The binder covers a patch of β-strands and surrounding loops on a DUF1801 domain-containing protein from the Terrabacteria group.

Target sequence: MSTNTDSGPRPEQFQELIARFDPRVGEFAVEARALILDVMPRAVELVWPNQGTASYGTGPRKMSEHFCYLSLFPRYLRLGFYYGTELPDPEHLLIDGGGKLMRSMKITNTDQLHRPAVRTLIELATTHRVPPLPRG

Starting binder, a 64-residue minibinder with two helices: NEELREIFEEIARIFNRLHKIVGRLISTAKRRGDKEAERIFEELYEILHDAYMAFIEEKHKALQ

A model of the two together, with the target as the first chain:
């Protein structure tokens, strides 16, 4: 059964996700999530607890309808972009990831999330290969 | 292609089980105070996650 067909957001799953990791990494994830939702308050959030990931988009399908993700690791957070190689990144923040399209940055302190370039990447990602939010 | 989709779903389930197992190895290493094992299993977790994300990208291309 694919979770890509699951309905609706699962807000309590995010807290369960971060509880599995070092509290400092959880703090990075909370702050990153807040930034993503400030950019797109109605974003669809899908939580994959077994993969340590939360994904954000306009519908239930990851690569076709999502623009970024949070991957929690034991010692850091990754803020990733499904089409990161195609986003303008003049500060060269997206240096991690090995695929043709996906790129990410490692977050080891919350000050990294306050850089304007990070918000700009999220904003650009919300309309790059991602359909608009459904009306209603 | 339904057969291809079923194969990808099976691979995803295998990745899910591997993530759980490696998570338990990390927790076990922590409880035993084995810092070297903990670090090795944390690296394995990173490798596994990168492989999983690469698989997601390839699945998307294959099912378009």
């Amino acid at each position: 059964m694919s979770t890509n067909t699951d309905s609706g957001p699962r807000p309590e799953q995010f807290q369960e996700l971060i509880a599995r990791f070092d509290p400092r990494v959880g703090e990075f994830a909370v702050e990153a999530r807040a930034l993503i939702l400030d950019v797109m308050p109605r974003a669809v959030e899908l939580v994959w607890p077994n993969q340590g990931t939360a994904s954000y988009g306009t519908g239930p399908r990851k690569m076709s309808e999502h623009f970024c993700y949070l991957s929690l690791f034991p010692r850091y957070l990754r803020l990733g972009f499904y089409y990161g190689t195609e986003l303008p990144d003049p500060e060269h923040l997206l240096i991690d990831g090995g695929g043709k399209l996906m790129r990410s940055m490692k977050i080891t302190n919350t000050d990294q999330l306050h850089r304007p370039a990070v918000r700009t990447l999220i904003e650009l990602a919300t309309t790059h290969r991602v359909p608009p939010l459904p009306r209603g | 292609n339904e057969e291809l989709r079923e194969i990808f779903e099976e691979i995803a389930r295998i990745f899910n089980r591997l993530h759980k197992i490696v998570g338990r190895l990390i927790s076990t290493a922590k409880r035993r105070g084995d810092k070297e094992a903990e670090r090795i299993f944390e690296e394995l977790y990173e490798i596994l996650h990168d492989a999983y994300m690469a698989f997601i990208e390839e699945k998307h291309k294959a099912l378009q």

The target's strands present Tyr69, Ser71, Phe73, Tyr76 and Arg78, and the binder's second helix lies across them. One end of that helix meets the target loop bearing Pro74 and Arg75, while the other reaches Lys62, Met63 and the loop from Gly97 to Met102. The first helix rests against the target's Asn50 and Gln51. Every structure and binding outcome described here comes from computation, not experiment.

Each variant is compared with the parent, the best design up to that point. Changes always refer to binder residues.

## Variant 1: positions 19 and 50

His19Tyr + Asp50Ser leaves predicted binding unchanged, and the parent stays. On the first helix, tyrosine lies against the target's Asn50 and Gln51 as histidine did. On the second, serine gives up the salt bridge to the target's Arg78 and finds no lasting partner. Either that bridge contributes little or the tyrosine compensates.

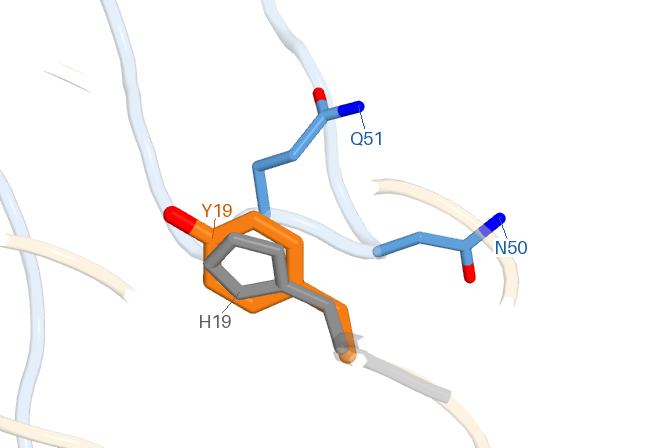
His19Tyr beside target Asn50 and Gln51, with the old side chain gray, the new one orange and target residues blue, as in all close-ups. These views use one predicted model apiece and draw its polar contacts as dashes; only those that persist from model to model count as bonds in the text.

## Variant 2: position 23

Gly23Arg outperforms the parent in silico and is carried forward. Glycine offered the target no side chain. Arginine extends from the first helix to lie against the target's Phe21 and hydrogen-bond to the backbone of its Asn50. These gains appear to outweigh the cost of approaching the target's positively charged Arg20.

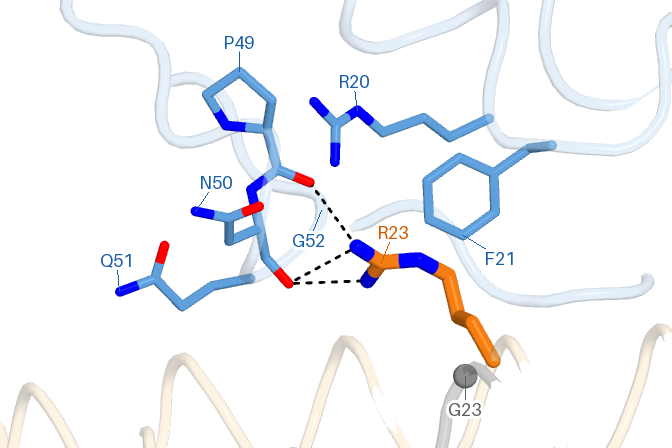
Gly23Arg with target Arg20, Phe21 and Asn50.

## Variant 3: position 46

With Glu46Tyr, predicted binding is reduced, so the change is dropped. Glutamate, midway along the second helix, rests on the target's Phe73 and Tyr76 and hydrogen-bonds to the latter. Tyrosine keeps the Phe73 contact but shifts its hydrogen bond to the target's Arg78. The link to Tyr76 seems to be the more valuable one.

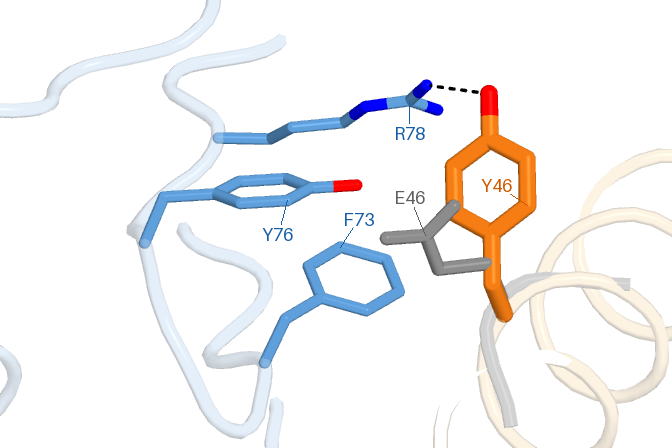
Glu46Tyr with target Phe73, Tyr76 and Arg78.

## Variant 4: position 50

Asp50Val performs on a par with the parent in silico and is not kept. Valine cannot form the salt bridge and only grazes the target's Arg78 and Gly98, while the binder's Ala54 gains a backbone hydrogen bond to Gly98. This single change suggests that the bridge is dispensable.

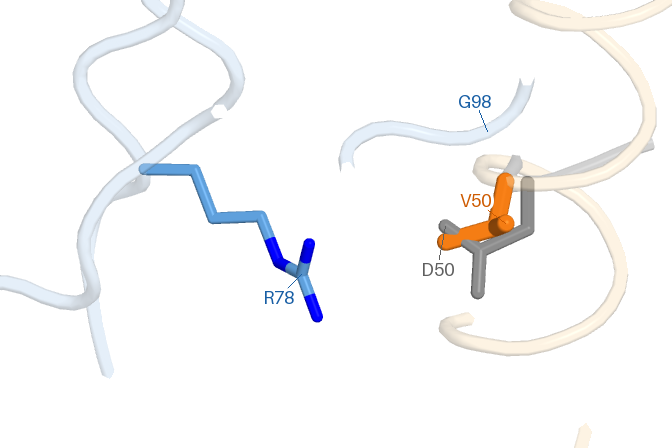
Asp50Val with target Arg78 and Gly98.

## Variant 5: positions 23, 38 and 42

Arg23Asn + Glu38Met + Glu42Lys underperforms in silico and is set aside. Asparagine keeps the hydrogen bond to the target's Asn50 backbone but no longer reaches its Phe21. Early in the second helix, both glutamates lose their salt bridges to the target's Arg75, leaving methionine without a steady partner and lysine against the target's Pro74. Lost charge pairing and lost packing may both contribute.

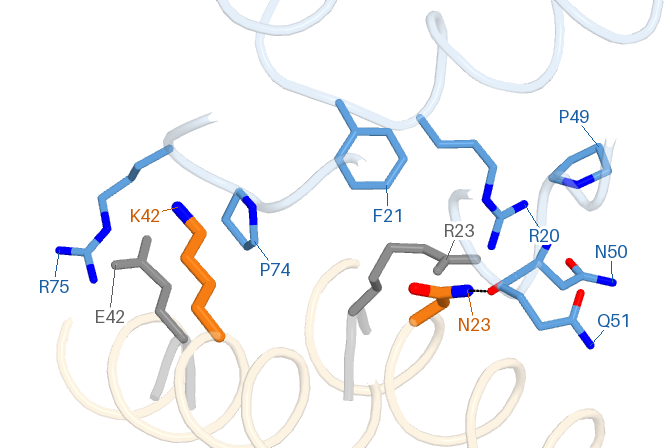
Arg23Asn and Glu42Lys with target Phe21, Asn50, Pro74 and Arg75.

## Variant 6: positions 16, 19 and 23

For Asn16Ser + His19Tyr + Arg23Gln, predicted binding is about the same, and the parent is retained. Serine preserves a hydrogen bond to the target's Asn50, and tyrosine covers both Asn50 and Gln51, where the parent's histidine touches only Gln51. Glutamine gives up arginine's contacts but replaces the like-charge encounter with the target's Arg20 by a hydrogen bond. Gains and losses may cancel.

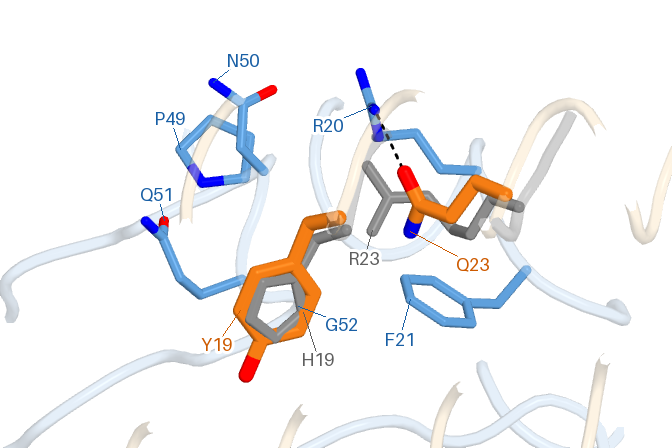
Arg23Gln and His19Tyr with target Arg20, Phe21, Asn50 and Gln51.

## Variant 7: positions 23, 42 and 52

Arg23Asn + Glu42Arg + Tyr52Gln sharply reduces predicted binding and is discarded. Position 23 again loses the target's Phe21. Arginine at 42 turns a salt bridge with the target's Arg75 into a meeting of positive charges, and glutamine at 52 swaps ring packing on the target's Gln51 for a hydrogen bond. Repulsion is a plausible cause, though the changes are not tested separately.

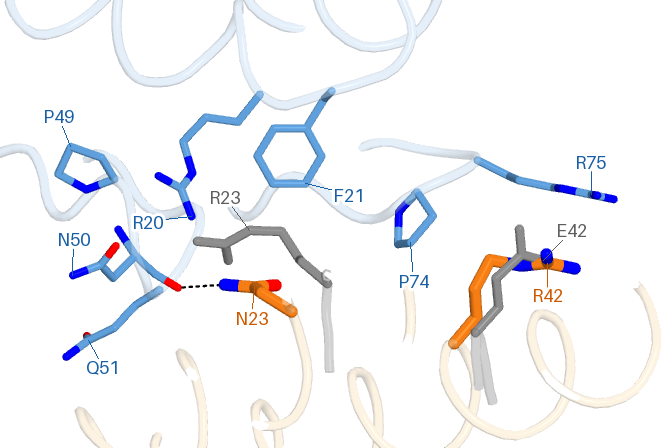
Arg23Asn and Glu42Arg with target Phe21, Asn50, Pro74 and Arg75.

## Variant 8: positions 32 and 50

Arg32Ala + Asp50Asn makes no appreciable difference to predicted binding, so neither change is adopted. Position 32, on the first helix, has no steady target contact in either form. The binder's new asparagine hydrogen-bonds to the target's Arg78 in place of the salt bridge, again suggesting that charge is optional here.

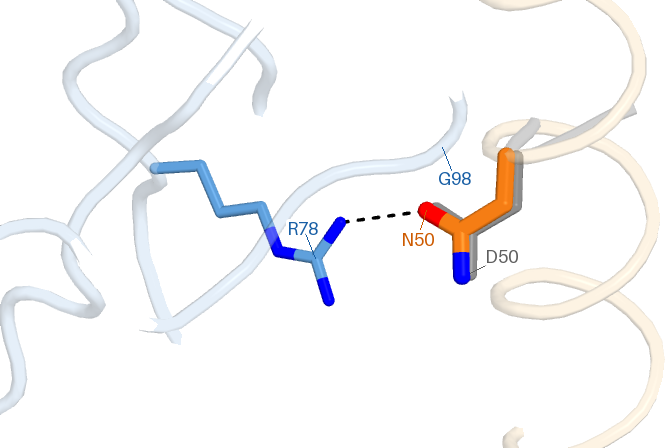
Asp50Asn with target Arg78 and Gly98.

## Variant 9: positions 16 and 61

Asn16Gly + Lys61Glu outperforms the parent in silico by a wide margin and replaces it. Glycine surrenders asparagine's hydrogen bond to the target's Asn50, but the backbone of the binder's Ala12 now bonds to the target's Gln51, perhaps because the helix can settle closer. Near the end of the second helix, glutamate converts a like-charge approach to the target's Lys100 into a salt bridge. Either change, or both, could account for the gain.

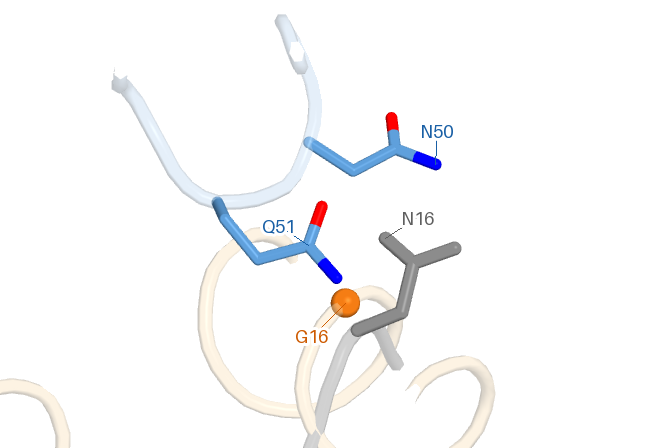
Asn16Gly with target Asn50 and Gln51.

## Variant 10: position 23

Predicted binding is reduced by Arg23Ile, and arginine stays. The short, branched isoleucine only brushes the target's Arg20 and Phe21, and its side chain cannot replace the hydrogen bonds to the backbone of the target's Pro49 and Asn50. Reach and a polar tip seem to matter more here than hydrophobicity.

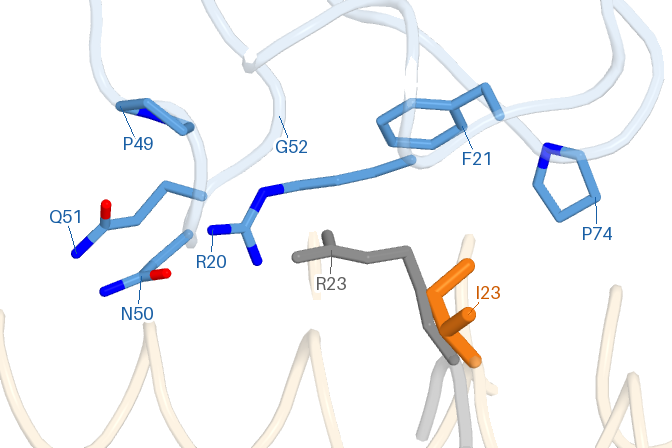
Arg23Ile with target Arg20, Phe21, Pro49 and Asn50.

## Variant 11: positions 39, 42 and 59

Arg39Glu + Glu42Phe + Lys59Arg improves predicted binding and becomes the parent. Position 39, previously without a steady partner, forms a salt bridge with the target's Arg75. Phenylalanine gives up the bridge from position 42 but spreads across the target's Pro74, Arg75 and Tyr76. The charge pairing thus moves one helical turn, which plausibly frees position 42 for broader packing. The binder's Arg59 approaches the target's like-charged Lys62, with no evident benefit.

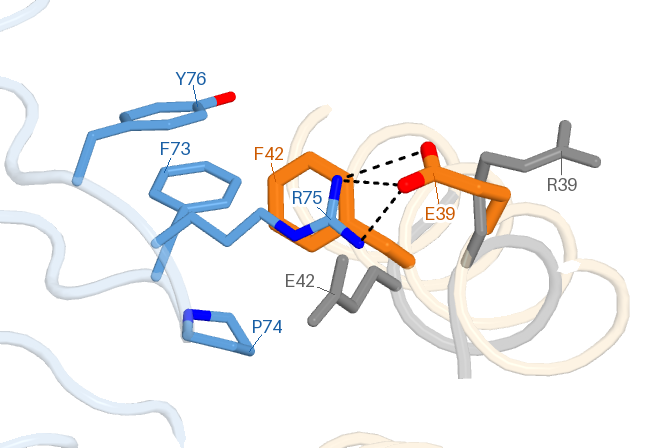
Glu42Phe and Arg39Glu with target Pro74, Arg75 and Tyr76.

## Variant 12: positions 23 and 26

Arg23Lys + Ile26Ala underperforms the parent in silico and is not kept. Lysine still lies on the target's Phe21, but bonds to the backbone of its Arg20 rather than its Asn50. A turn further along, alanine loses isoleucine's contact with the target's Pro74. The binder's Glu38 and Phe42 also lose contacts nearby, suggesting a looser fit around that loop.

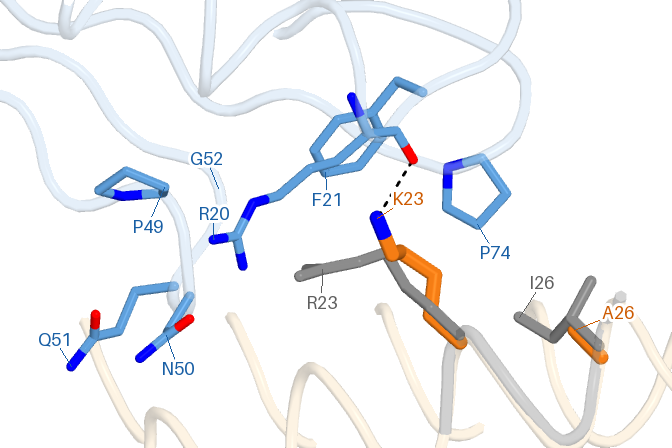
Arg23Lys and Ile26Ala with target Arg20, Phe21, Asn50 and Pro74.

## Variant 13: positions 19 and 50

With His19Phe + Asp50Asn, predicted binding is reduced, and the parent stands. Phenylalanine rests on the target's Gln51 as histidine did. Asparagine trades the salt bridge to the target's Arg78 for a hydrogen bond and loses contact with its Gly98. Since Asp50Asn was tolerated in an earlier parent, the wholly nonpolar ring at 19 may be responsible, but the contacts offer no clear explanation.

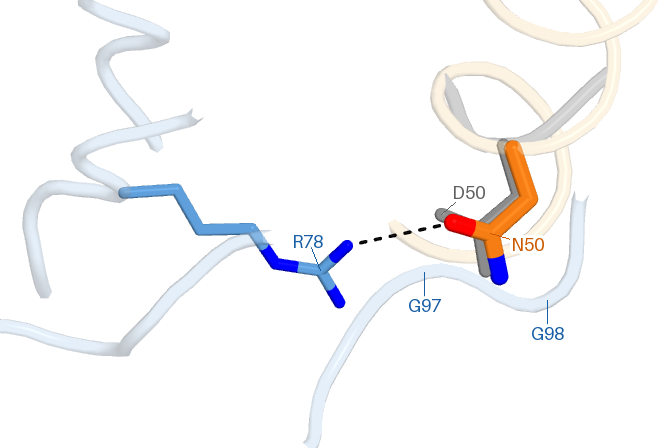
Asp50Asn with target Arg78, Gly97 and Gly98.

## Variant 14: positions 50, 54 and 56

Asp50Glu + Ala54Val + Ile56Tyr underperforms in silico and is dropped. The longer glutamate leaves the target's Arg78 for its Gly97 and Gly98, while valine, like alanine, only skims that glycine-rich loop. Tyrosine extends isoleucine's contact with the target's Met102 to Lys62 and Met63, but the binder's Tyr52 loses its hydrogen bond to Lys62. The added bulk may disturb the existing fit.

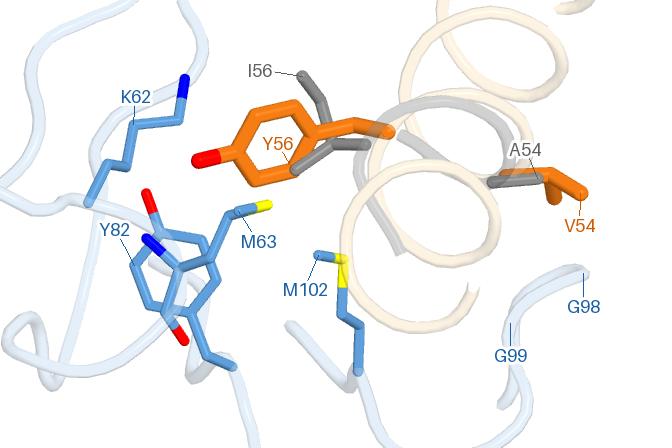
Ile56Tyr and Ala54Val with target Lys62, Met63, Gly98, Gly99 and Met102.

## Variant 15: positions 23, 39 and 46

Predicted binding falls steeply with Arg23Met + Glu39Trp + Glu46Lys, so the parent remains. Methionine touches the target's Arg20 and Phe21 without bonding to its Asn50 backbone. Tryptophan loses the salt bridge to the target's Arg75 and finds no replacement. Lysine rests on the target's Phe73 and Tyr76 but lacks the Tyr76 hydrogen bond. Each change removes a polar link, and the losses probably add up.

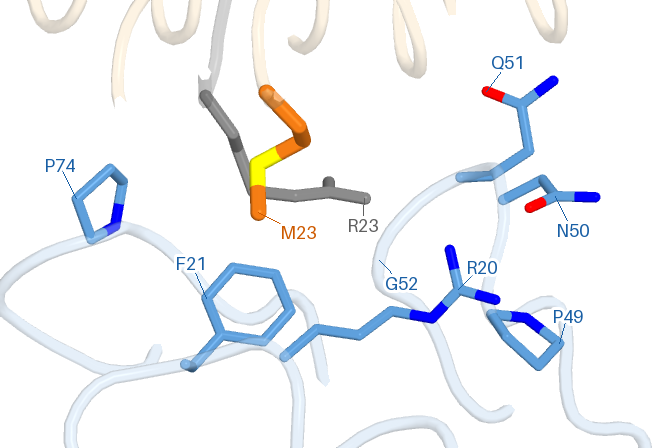
Arg23Met with target Arg20, Phe21 and Asn50.

## Variant 16: positions 53, 56 and 57

Met53Gln + Ile56Leu + Glu57Thr underperforms badly in silico and is discarded. In the parent, Met53 lies on the target's Tyr69 and Met102, Ile56 also meets Met102, and Glu57 hydrogen-bonds to the backbone of the target's Lys100 and Leu101. The variant cannot be placed on the target with confidence, so its contacts are unknown. Making a hydrophobic contact polar while shortening a hydrogen-bonding side chain may remove an anchor.

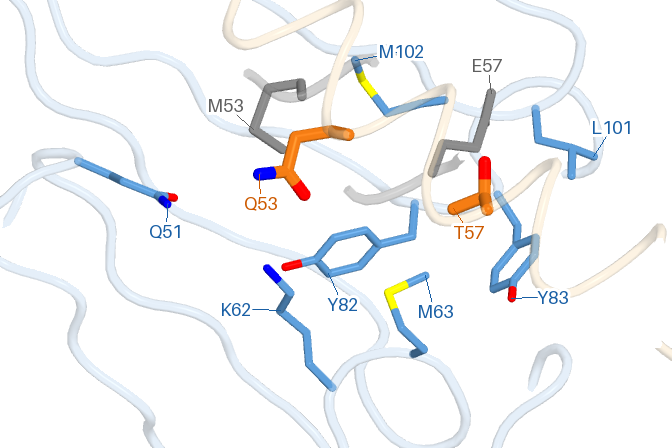
Glu57Thr and Met53Gln with target Tyr83, Leu101 and Met102.

## Variant 17: positions 23, 42 and 46

Arg23His + Phe42Leu + Glu46Tyr greatly reduces predicted binding and is not adopted. Histidine keeps contact with the target's Phe21 but bonds to the backbone of its Arg20 instead of its Asn50. Leucine covers the target's Pro74 and Arg75 without reaching Tyr76, and tyrosine again abandons Tyr76 for the target's Arg78. Glu46Tyr was unfavorable alone, and the other changes may deepen the loss.

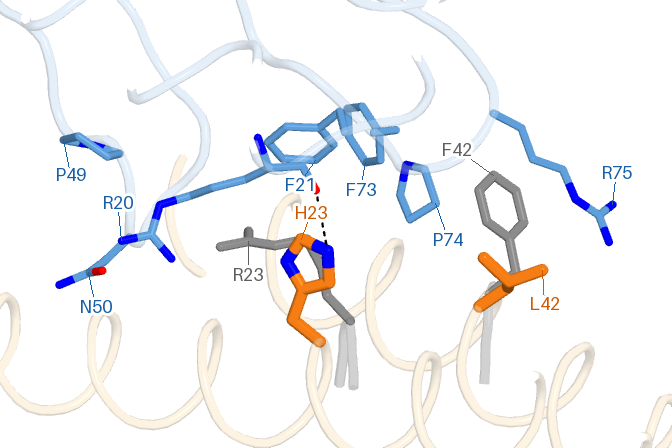
Arg23His and Phe42Leu with target Arg20, Phe21, Pro74 and Arg75.

## What the target wants from a binder

The best design is variant 11, carrying Asn16Gly + Gly23Arg + Arg39Glu + Glu42Phe + Lys59Arg + Lys61Glu. It far outperforms the starting binder in silico, and its interface is predicted with confidence.

Final sequence: NEELREIFEEIARIFGRLHKIVRRLISTAKRRGDKEAEEIFFELYEILHDAYMAFIEERHEALQ

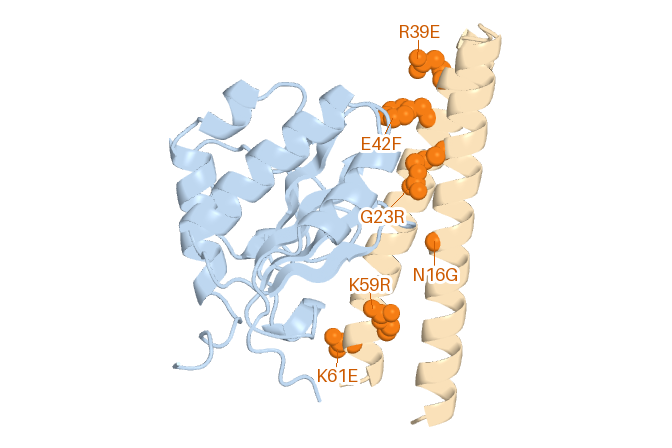
The final complex, with the target pale blue, the binder pale orange and side chains that differ from the start as orange spheres.

On the binder's first helix, the predictions favor a long side chain with a polar tip at 23. Arginine, which reaches the target's Phe21 and Asn50 backbone, has the clearest support, although glutamine is tolerated in one combination. Ile26 supplies hydrophobic contact with the target's Pro74. Glycine at 16 and glutamate at 61 are favored as a pair, though the latter's salt bridge to the target's Lys100 is not a steady feature of the final model.

On the second helix, the predictions favor acids at 38 and 39 facing the target's Arg75, an aromatic ring at 42, and glutamate at 46 bonded to the target's Tyr76. The binder's Tyr45 and His49, never varied, cover the target's Phe73, and its Tyr52 spans the target's Gln51 and Lys62. Hydrophobic Met53 and Ile56 against the target's Met102, with Glu57 gripping the neighboring backbone, are best preserved as a group. Position 50 is more permissive, accepting serine, valine or asparagine in some backgrounds.

The predictions disfavor isoleucine at 23 and tyrosine at 46. With less certainty, because the changes come in combinations, they also argue against positive charge at 42 or 46 and extra bulk around 54 and 56.